# Nanobody mutations at the surface of an Rv3235 family protein

The target was the Rv3235 family protein of *Pseudoclavibacter alba*.

Target sequence: MTRIAAMASRHAAASIAATERAATLPNPEPLAGNLGRSIIEVLAGVRDIDNLARWLSDEVYRHLLARTQYESRARRARRLVIRRPNVRHLGTRVQQLTPGIAECVVLLDMGTRVRAVALRLEWQSDRWRATSFHVL

Starting nanobody, numbered sequentially along the chain: QVQLQESGGGLVQPGGSLRLSCAASGSPLSKMLTGWYRQDPGKGRELVALIFDEDFAVYAGSVKGRFTISRDNAKNTVYLEMSSLKPEDTAVYYCNAEFLFGSEDSDGFWGQGTQVTVSS

In silico complex, binder last:
Amino acid sequence: MTRIAAMASRHAAASIAATERAATLPNPEPLAGNLGRSIIEVLAGVRDIDNLARWLSDEVYRHLLARTQYESRARRARRLVIRRPNVRHLGTRVQQLTPGIAECVVLLDMGTRVRAVALRLEWQSDRWRATSFHVL
Amino acid sequence: QVQLQESGGGLVQPGGSLRLSCAASGSPLSKMLTGWYRQDPGKGRELVALIFDEDFAVYAGSVKGRFTISRDNAKNTVYLEMSSLKPEDTAVYYCNAEFLFGSEDSDGFWGQGTQVTVSS
Repeated sequence: MTRIAAMASRHAAASIAATERAATLPNPEPLAGNLGRSIIEVLAGVRDIDNLARWLSDEVYRHLLARTQYESRARRARRLVIRRPNVRHLGTRVQQLTPGIAECVVLLDMGTRVRAVALRLEWQSDRWRATSFHVL
Repeated sequence: QVQLQESGGGLVQPGGSLRLSCAASGSPLSKMLTGWYRQDPGKGRELVALIFDEDFAVYAGSVKGRFTISRDNAKNTVYLEMSSLKPEDTAVYYCNAEFLFGSEDSDGFWGQGTQVTVSS
């Protein structure tokens, strides 16, 4: 094998390895399920929003915080007791649009009704982060 | 006001099949989270199957592989295809629908229930 052929062979191997790393980002499905449940718990007043902060974009954090404050005022106005909701995960669908972008739907059984949380997750440097959410 | 009407229940032998139907009026089921629950005497209602859209349905573990939920938007009807029925599937089956968007903490809408009895 000539020196040129050996160099070309190593270059091809490195290129394949880089492609495989990009194609093998961590599965976002477990995070989506956990975030969907945690968002519901934050809105119910039984989970600290800062437990989720590293998995949220700044915009989502502000949105969730504002909505949490609104829900807290509404509960006080209706004189409702804060209770941990009995949340059971029913399933999560993940649609990966491109490497590093996933749109998710999380179905959660609340005991009295089922709720859906829609999430957009984006890979940002070293982790998936929610860049949007909507509680249905 | 959404109204739900179940049909298709009845008496069937173990190993048999039934198809439950839930016809809706008042709003398109395509805008709703719809599903089937069942209730044994003396117990609360348990989720059997739920459909979010054509590509996303979830099932109780006890019925997975035997039951299939589907929705026909043109007929505004949700179905539960039940096969390989067992005596423990005996229950009153309820259709449920809830809006995906909009109003607050309502329980959604329920049918009156249809009895399924699997003779042992």

Nothing was measured experimentally; all structures and binding effects are computational predictions.

## CDR contacts with the target's strands

The first mutant combined L33P, F56H and E98M. In the binder, Leu33 of CDR1 had rested on target Val114, and Phe56 of CDR2 had covered target Gly91, Thr92, Arg93, Val105 and Leu107. Glu98 of CDR3 had formed a salt bridge with target Arg113 and a hydrogen bond to the Val114 backbone. The mutant scored far below the starting design, which remained the incumbent. It could not be placed reliably on the target, and any of the mutations might have been responsible.

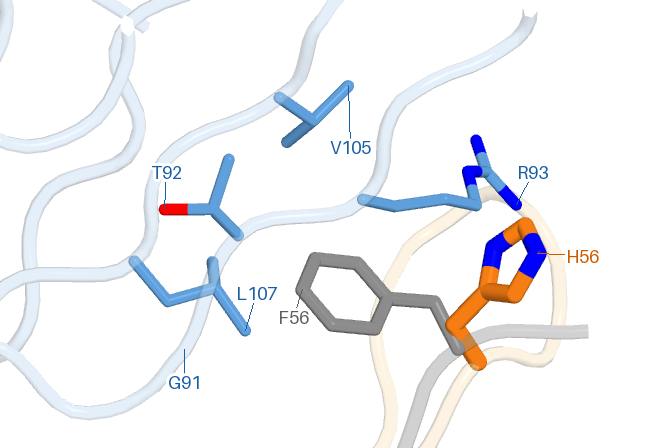
F56H overlaid on the earlier pose near target Gly91, Thr92, Arg93, Val105 and Leu107, with the old side chain gray, the new one orange and target residues blue. Only one of the repeated predictions is pictured each time, with dashes for its possible hydrogen bonds; the description keeps to bonds found in a majority of the models.

V58I and D107S altered a CDR2 valine lying against target Leu90 and Leu107 and a CDR3 aspartate that grazed target Thr112. The predicted loss was large. No dependable binding mode emerged, and the original contacts did not explain why.

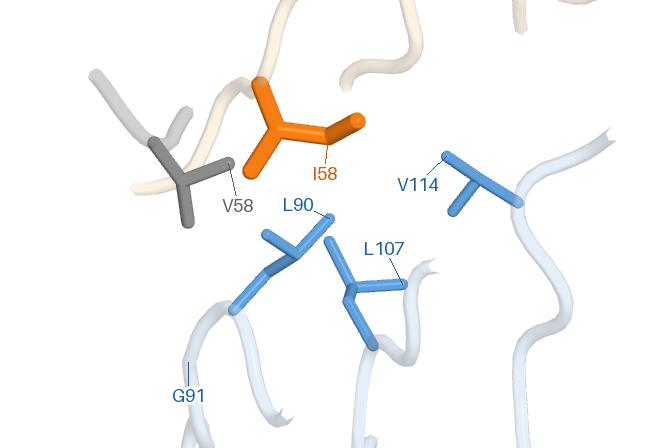
V58I beside target Leu90, Gly91, Leu107 and Val114.

The next mutant carried F56W, L100K and D105R. Binder Phe56 had spanned the target patch around Val105 and Leu107, Leu100 had brushed target Leu136, and Asp105 had paired with target Arg78. This combination ranked far lower, with an uncertain pose. Extra bulk, a charge beside a leucine and one arginine facing another were all plausible liabilities.

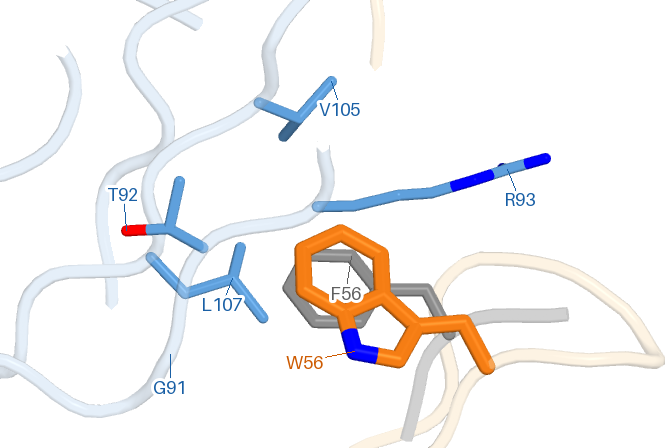
F56W against target Gly91, Thr92, Arg93, Val105 and Leu107.

## Polar residues at the margins

D55S and D107I replaced binder aspartates that lightly touched target Arg93 and Thr112, respectively. The pair came out far behind in the prediction and lacked a trustworthy placement. Removing negative charge near an arginine-rich surface may have mattered, although such faint contacts were weak evidence.

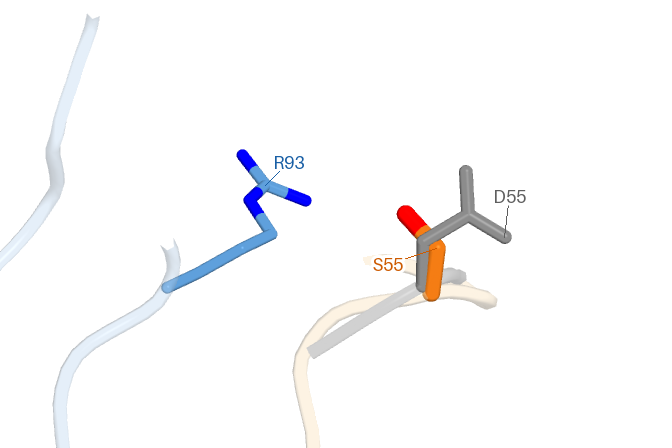
D55S overlaid on the earlier pose near target Arg93.

In CDR3, E104P removed a glutamate salt-bridged to target Arg78, while S106T enlarged a serine at the edge of target Arg113. Together they were computed to be strongly unfavorable. The pose was unresolved, perhaps because proline both removed the charge and constrained the loop.

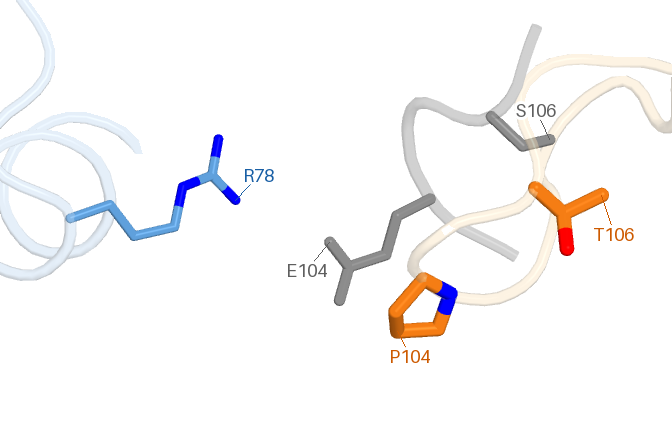
E104P and S106T overlaid on the earlier pose near target Arg78.

## The hydrophobic patch and CDR3

L50A shortened a CDR2 leucine resting on target Val114, and V58I enlarged the valine against target Leu90 and Leu107. The mutant scored level with the incumbent and was not retained. Ala50 scarcely reached Val114, while Ile58 kept the valine's partners, so isoleucine could be accommodated in this setting. New contacts may have compensated for the smaller alanine: binder Leu47 met target Val114, Tyr37 hydrogen-bonded to that residue's backbone, and Leu33 reached target Arg115.

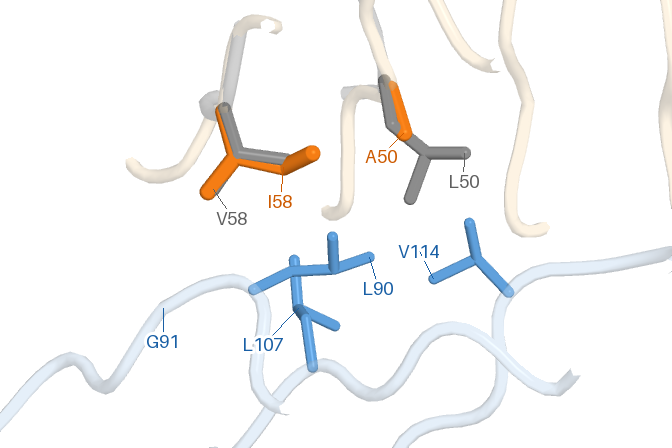
V58I and L50A near target Leu90, Gly91, Leu107 and Val114.

S106D alone changed the binder serine that skimmed target Arg113. A large predicted loss followed. The model found no reliable pose, a result the contacts left unexplained, since an acid near arginine would ordinarily seem suitable.

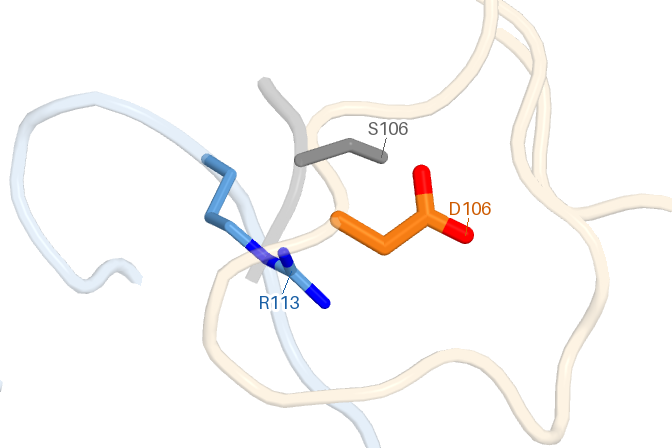
S106D near target Arg113.

L100W and F101G changed adjacent CDR3 residues, of which Leu100 had only brushed target Leu136 and Phe101 had packed against it. The mutant ranked higher and became the incumbent. Trp100 now lay across target Ala116 and Leu136, whereas Gly101 made only light contact with Arg113 and Leu136. The broad indole probably took over the nonpolar surface, with glycine perhaps giving it room, but their contributions were not separated.

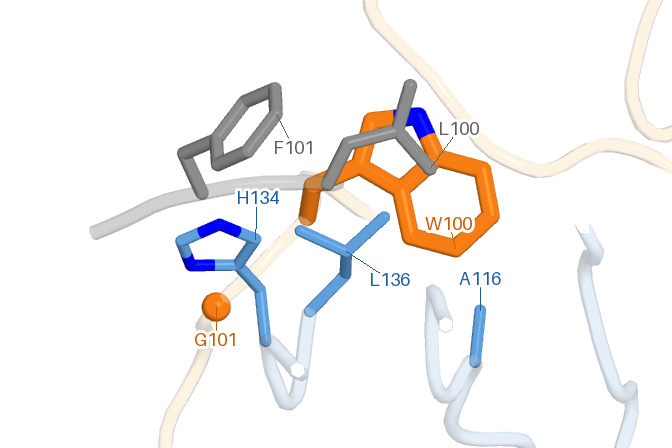
L100W and F101G near target Ala116, His134 and Leu136.

A57I and E98H altered a CDR2 alanine with no steady target contact and the glutamate then lying along target Arg113. The pair scored below the incumbent. Ile57 likewise found no lasting partner, while the pose shifted, His98 moved onto target Leu136, and binder Trp100 lost target Ala116. Histidine may have competed for the tryptophan's surface.

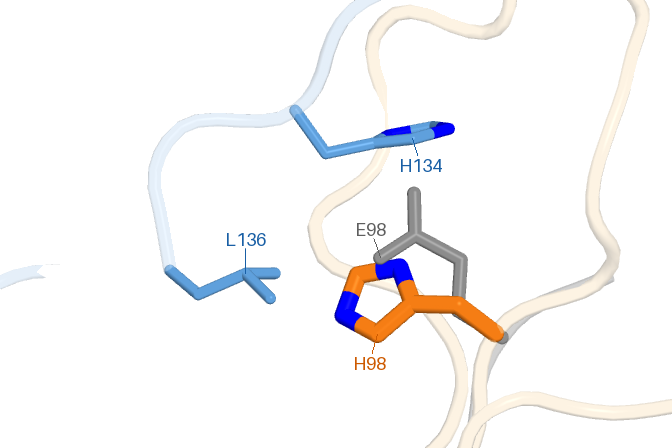
E98H near target His134 and Leu136, with the old binder overlaid on the new pose.

## CDR2 beside target Arg93

F56L, on its own, replaced the binder ring that covered target Gly91, Thr92, Arg93, Val105 and Leu107. It was computed to be highly unfavorable, and no convincing pose remained. Hydrophobicity alone was apparently insufficient: a flat ring of phenylalanine's size probably fitted this stretch of strands better than a branched chain.

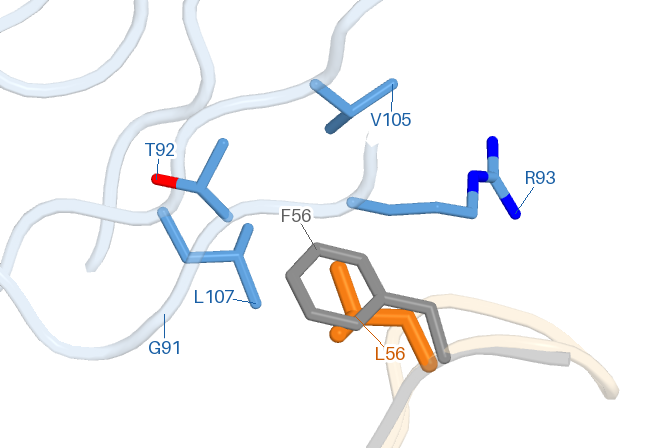
F56L against target Gly91, Thr92, Arg93, Val105 and Leu107.

D55T and S103P changed the binder aspartate bordering target Arg93 and a CDR3 serine whose backbone hydrogen-bonded to target Arg113. They produced a predicted gain, and both were carried forward. Thr55 formed a hydrogen bond to Arg93, and Pro103 preserved the backbone bond. Either the new polar contact or a stiffer loop could have helped.

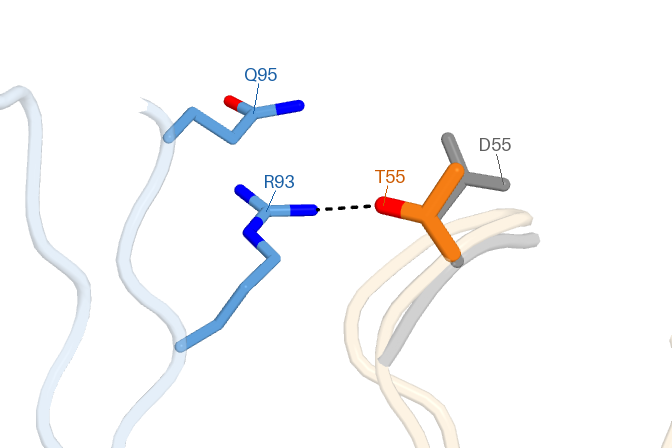
D55T near target Arg93 and Gln95.

## CDR3 around target Arg113 and Arg115

E104D shortened a binder glutamate that by then only grazed target Met110, Thr112, Arg113 and Arg115. The mutant came out ahead in the prediction and took over as incumbent. Asp104 formed a salt bridge with Arg115 and a backbone hydrogen bond to Thr112. Binder Gly101 gained backbone bonds to both arginines, and Gly102 switched its bond from Arg113 to Arg115. The shorter acid appeared to keep the charge while letting the loop settle closer.

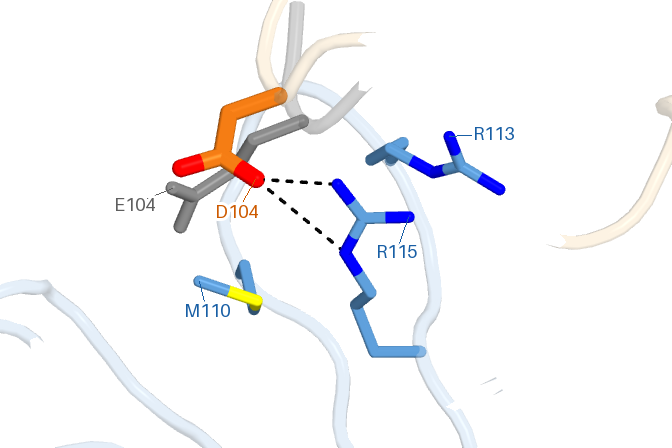
E104D among target Met110, Arg113 and Arg115.

G102W put a bulky side chain on the binder glycine whose backbone bonded to target Arg115. It ranked far lower. Trp102 packed against target Glu71 and Arg115, but the backbone bonds from binder Phe99 to target Arg113 and from Asp104 to target Thr112 disappeared. The added packing seemingly distorted a loop that relied on glycine's smallness or flexibility.

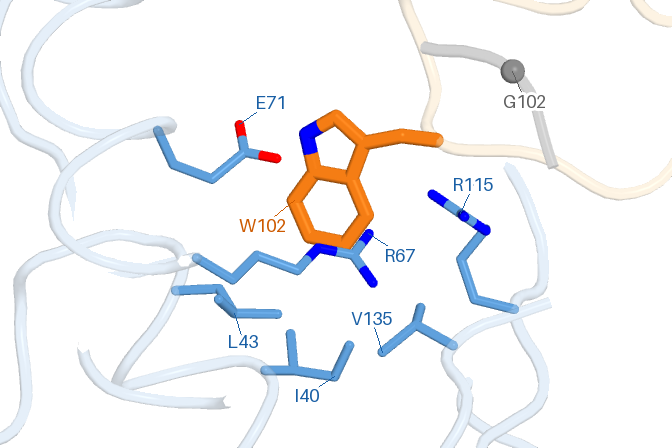
G102W near target Ile40, Leu43, Arg67, Glu71, Arg115 and Val135, with the old binder overlaid on the new pose.

F56L was then paired with D104L, replacing both the ring over the target's Val105 patch and the aspartate bonded to target Thr112 and Arg115. The predicted loss was large. In a shifted pose, Leu56 retained only Arg93, while Leu104 packed on target Ile40, Leu43, Ala44 and Met110 and made backbone bonds to Glu71 and Arg115. Binder Tyr37 and Leu47 gained contacts around target Val114, but Leu33 left Val114, Leu47 left Leu90, and Asp53 lost its salt bridge to target Arg93. Because F56L had been damaging alone, the effect of D104L remained uncertain.

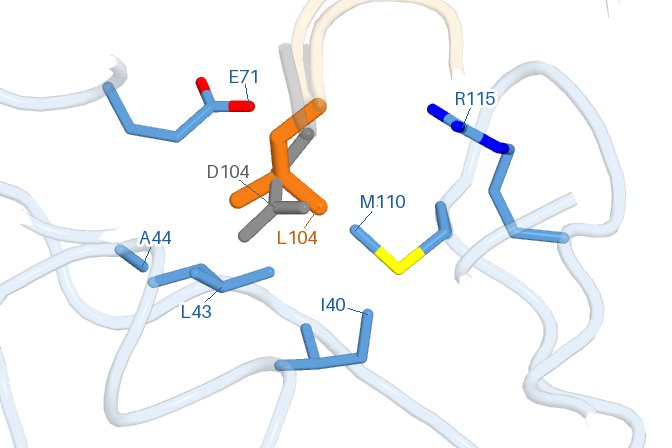
D104L near target Ile40, Leu43, Ala44, Glu71, Met110 and Arg115, with the old binder overlaid on the new pose.

E98Q, F99R and S106D all lay near target Arg113. Binder Glu98 had packed and formed a salt bridge there, Phe99 had bonded to it through the backbone, and Ser106 had brushed it and Thr112. The mutant scored above the incumbent and replaced it. Gln98 kept the packing and traded the salt bridge for a hydrogen bond to the target Val114 backbone, which an amide is well suited to donate. Arg99 kept the backbone bond and Asp106 stayed peripheral. Binder Asp107 settled on target Thr112, while Gly101 and Pro103 lost their backbone bonds. No single mutation could be credited, but the earlier cost of S106D evidently depended on context.

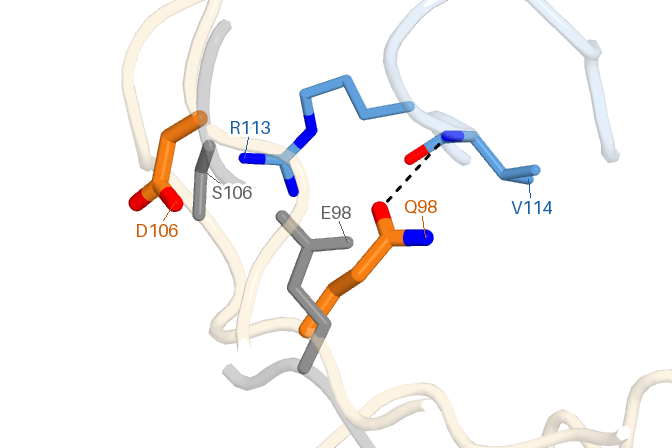
E98Q and S106D near target Arg113 and Val114.

## Positions facing target Arg93 and Val114

T55N exchanged the binder threonine hydrogen-bonded to target Arg93 for asparagine. The prediction was essentially unchanged, and threonine was kept. Asn55 only grazed Arg93, suggesting that this hydrogen bond contributed little.

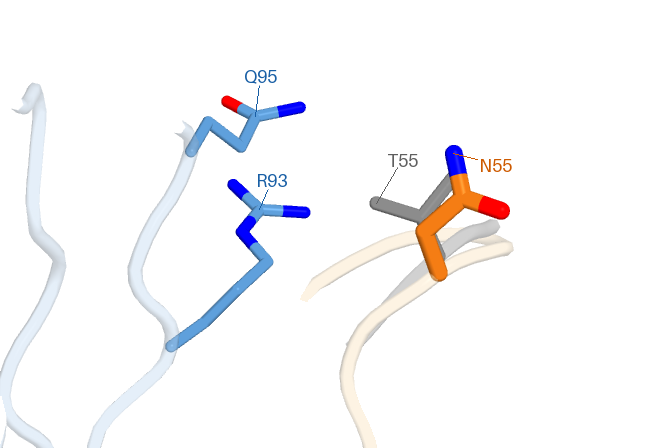
T55N near target Arg93 and Gln95.

T55D and Q98F replaced that same threonine and the binder glutamine engaging target Arg113 and the Val114 backbone. This mutant came out far behind in the prediction. It adopted a different pose, with Asp55 lacking steady contact and Phe98 lying on target Ala118, His134 and Leu136. Since earlier incumbents had carried Asp55, phenylalanine was the likelier cause, drawn toward Leu136 much as histidine had been.

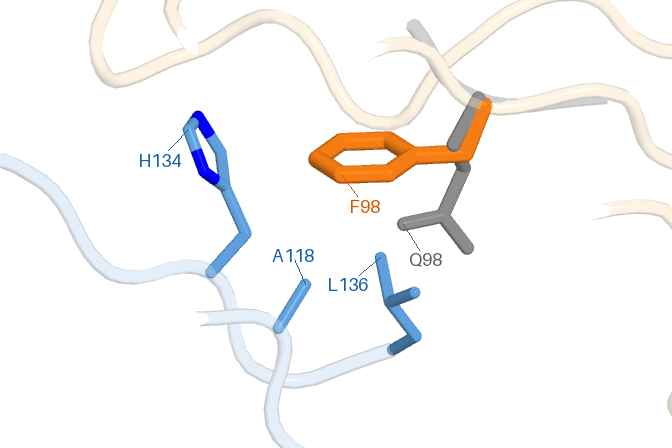
Q98F near target Ala118, His134 and Leu136, with the old binder overlaid on the new pose.

## The interface as a whole

The best design carried D55T, E98Q, F99R, L100W, F101G, S103P, E104D and S106D. It ranked far higher than the starting nanobody, with a confidently predicted interface.

Final sequence: QVQLQESGGGLVQPGGSLRLSCAASGSPLSKMLTGWYRQDPGKGRELVALIFDETFAVYAGSVKGRFTISRDNAKNTVYLEMSSLKPEDTAVYYCNAQRWGGPDDDDGFWGQGTQVTVSS

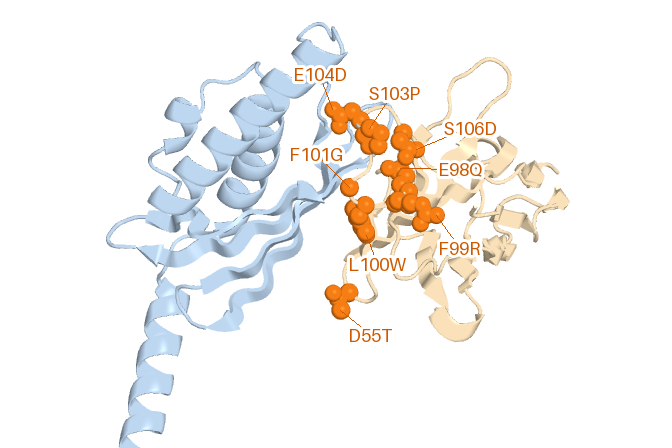
The final complex, with the target pale blue, the binder pale orange and side chains that differ from the start as orange spheres.

The predictions favored nonpolar cover over the target's strands. Binder Phe56 and Phe52 lay on target Val105 and Leu107, and Trp100 on target Ala116 and Leu136. Aliphatic side chains completed the patch, with binder Leu47 and Val58 on target Leu90, and Leu33 and Leu50 on target Val114.

Around the target's arginines, the predictions favored polar partners: short acids at binder positions 53 and 104 for Arg93 and Arg115, a small neutral polar residue at 55, and glutamine at 98 reaching the Val114 backbone. Backbone bonds from binder Arg99 and Gly102 helped hold CDR3 against target Arg113 and Arg115. The clearest changes to avoid were leucine at binder position 56 and bulk at 102. Aromatic rings at 98 were also disfavored, although they were tried only alongside other mutations.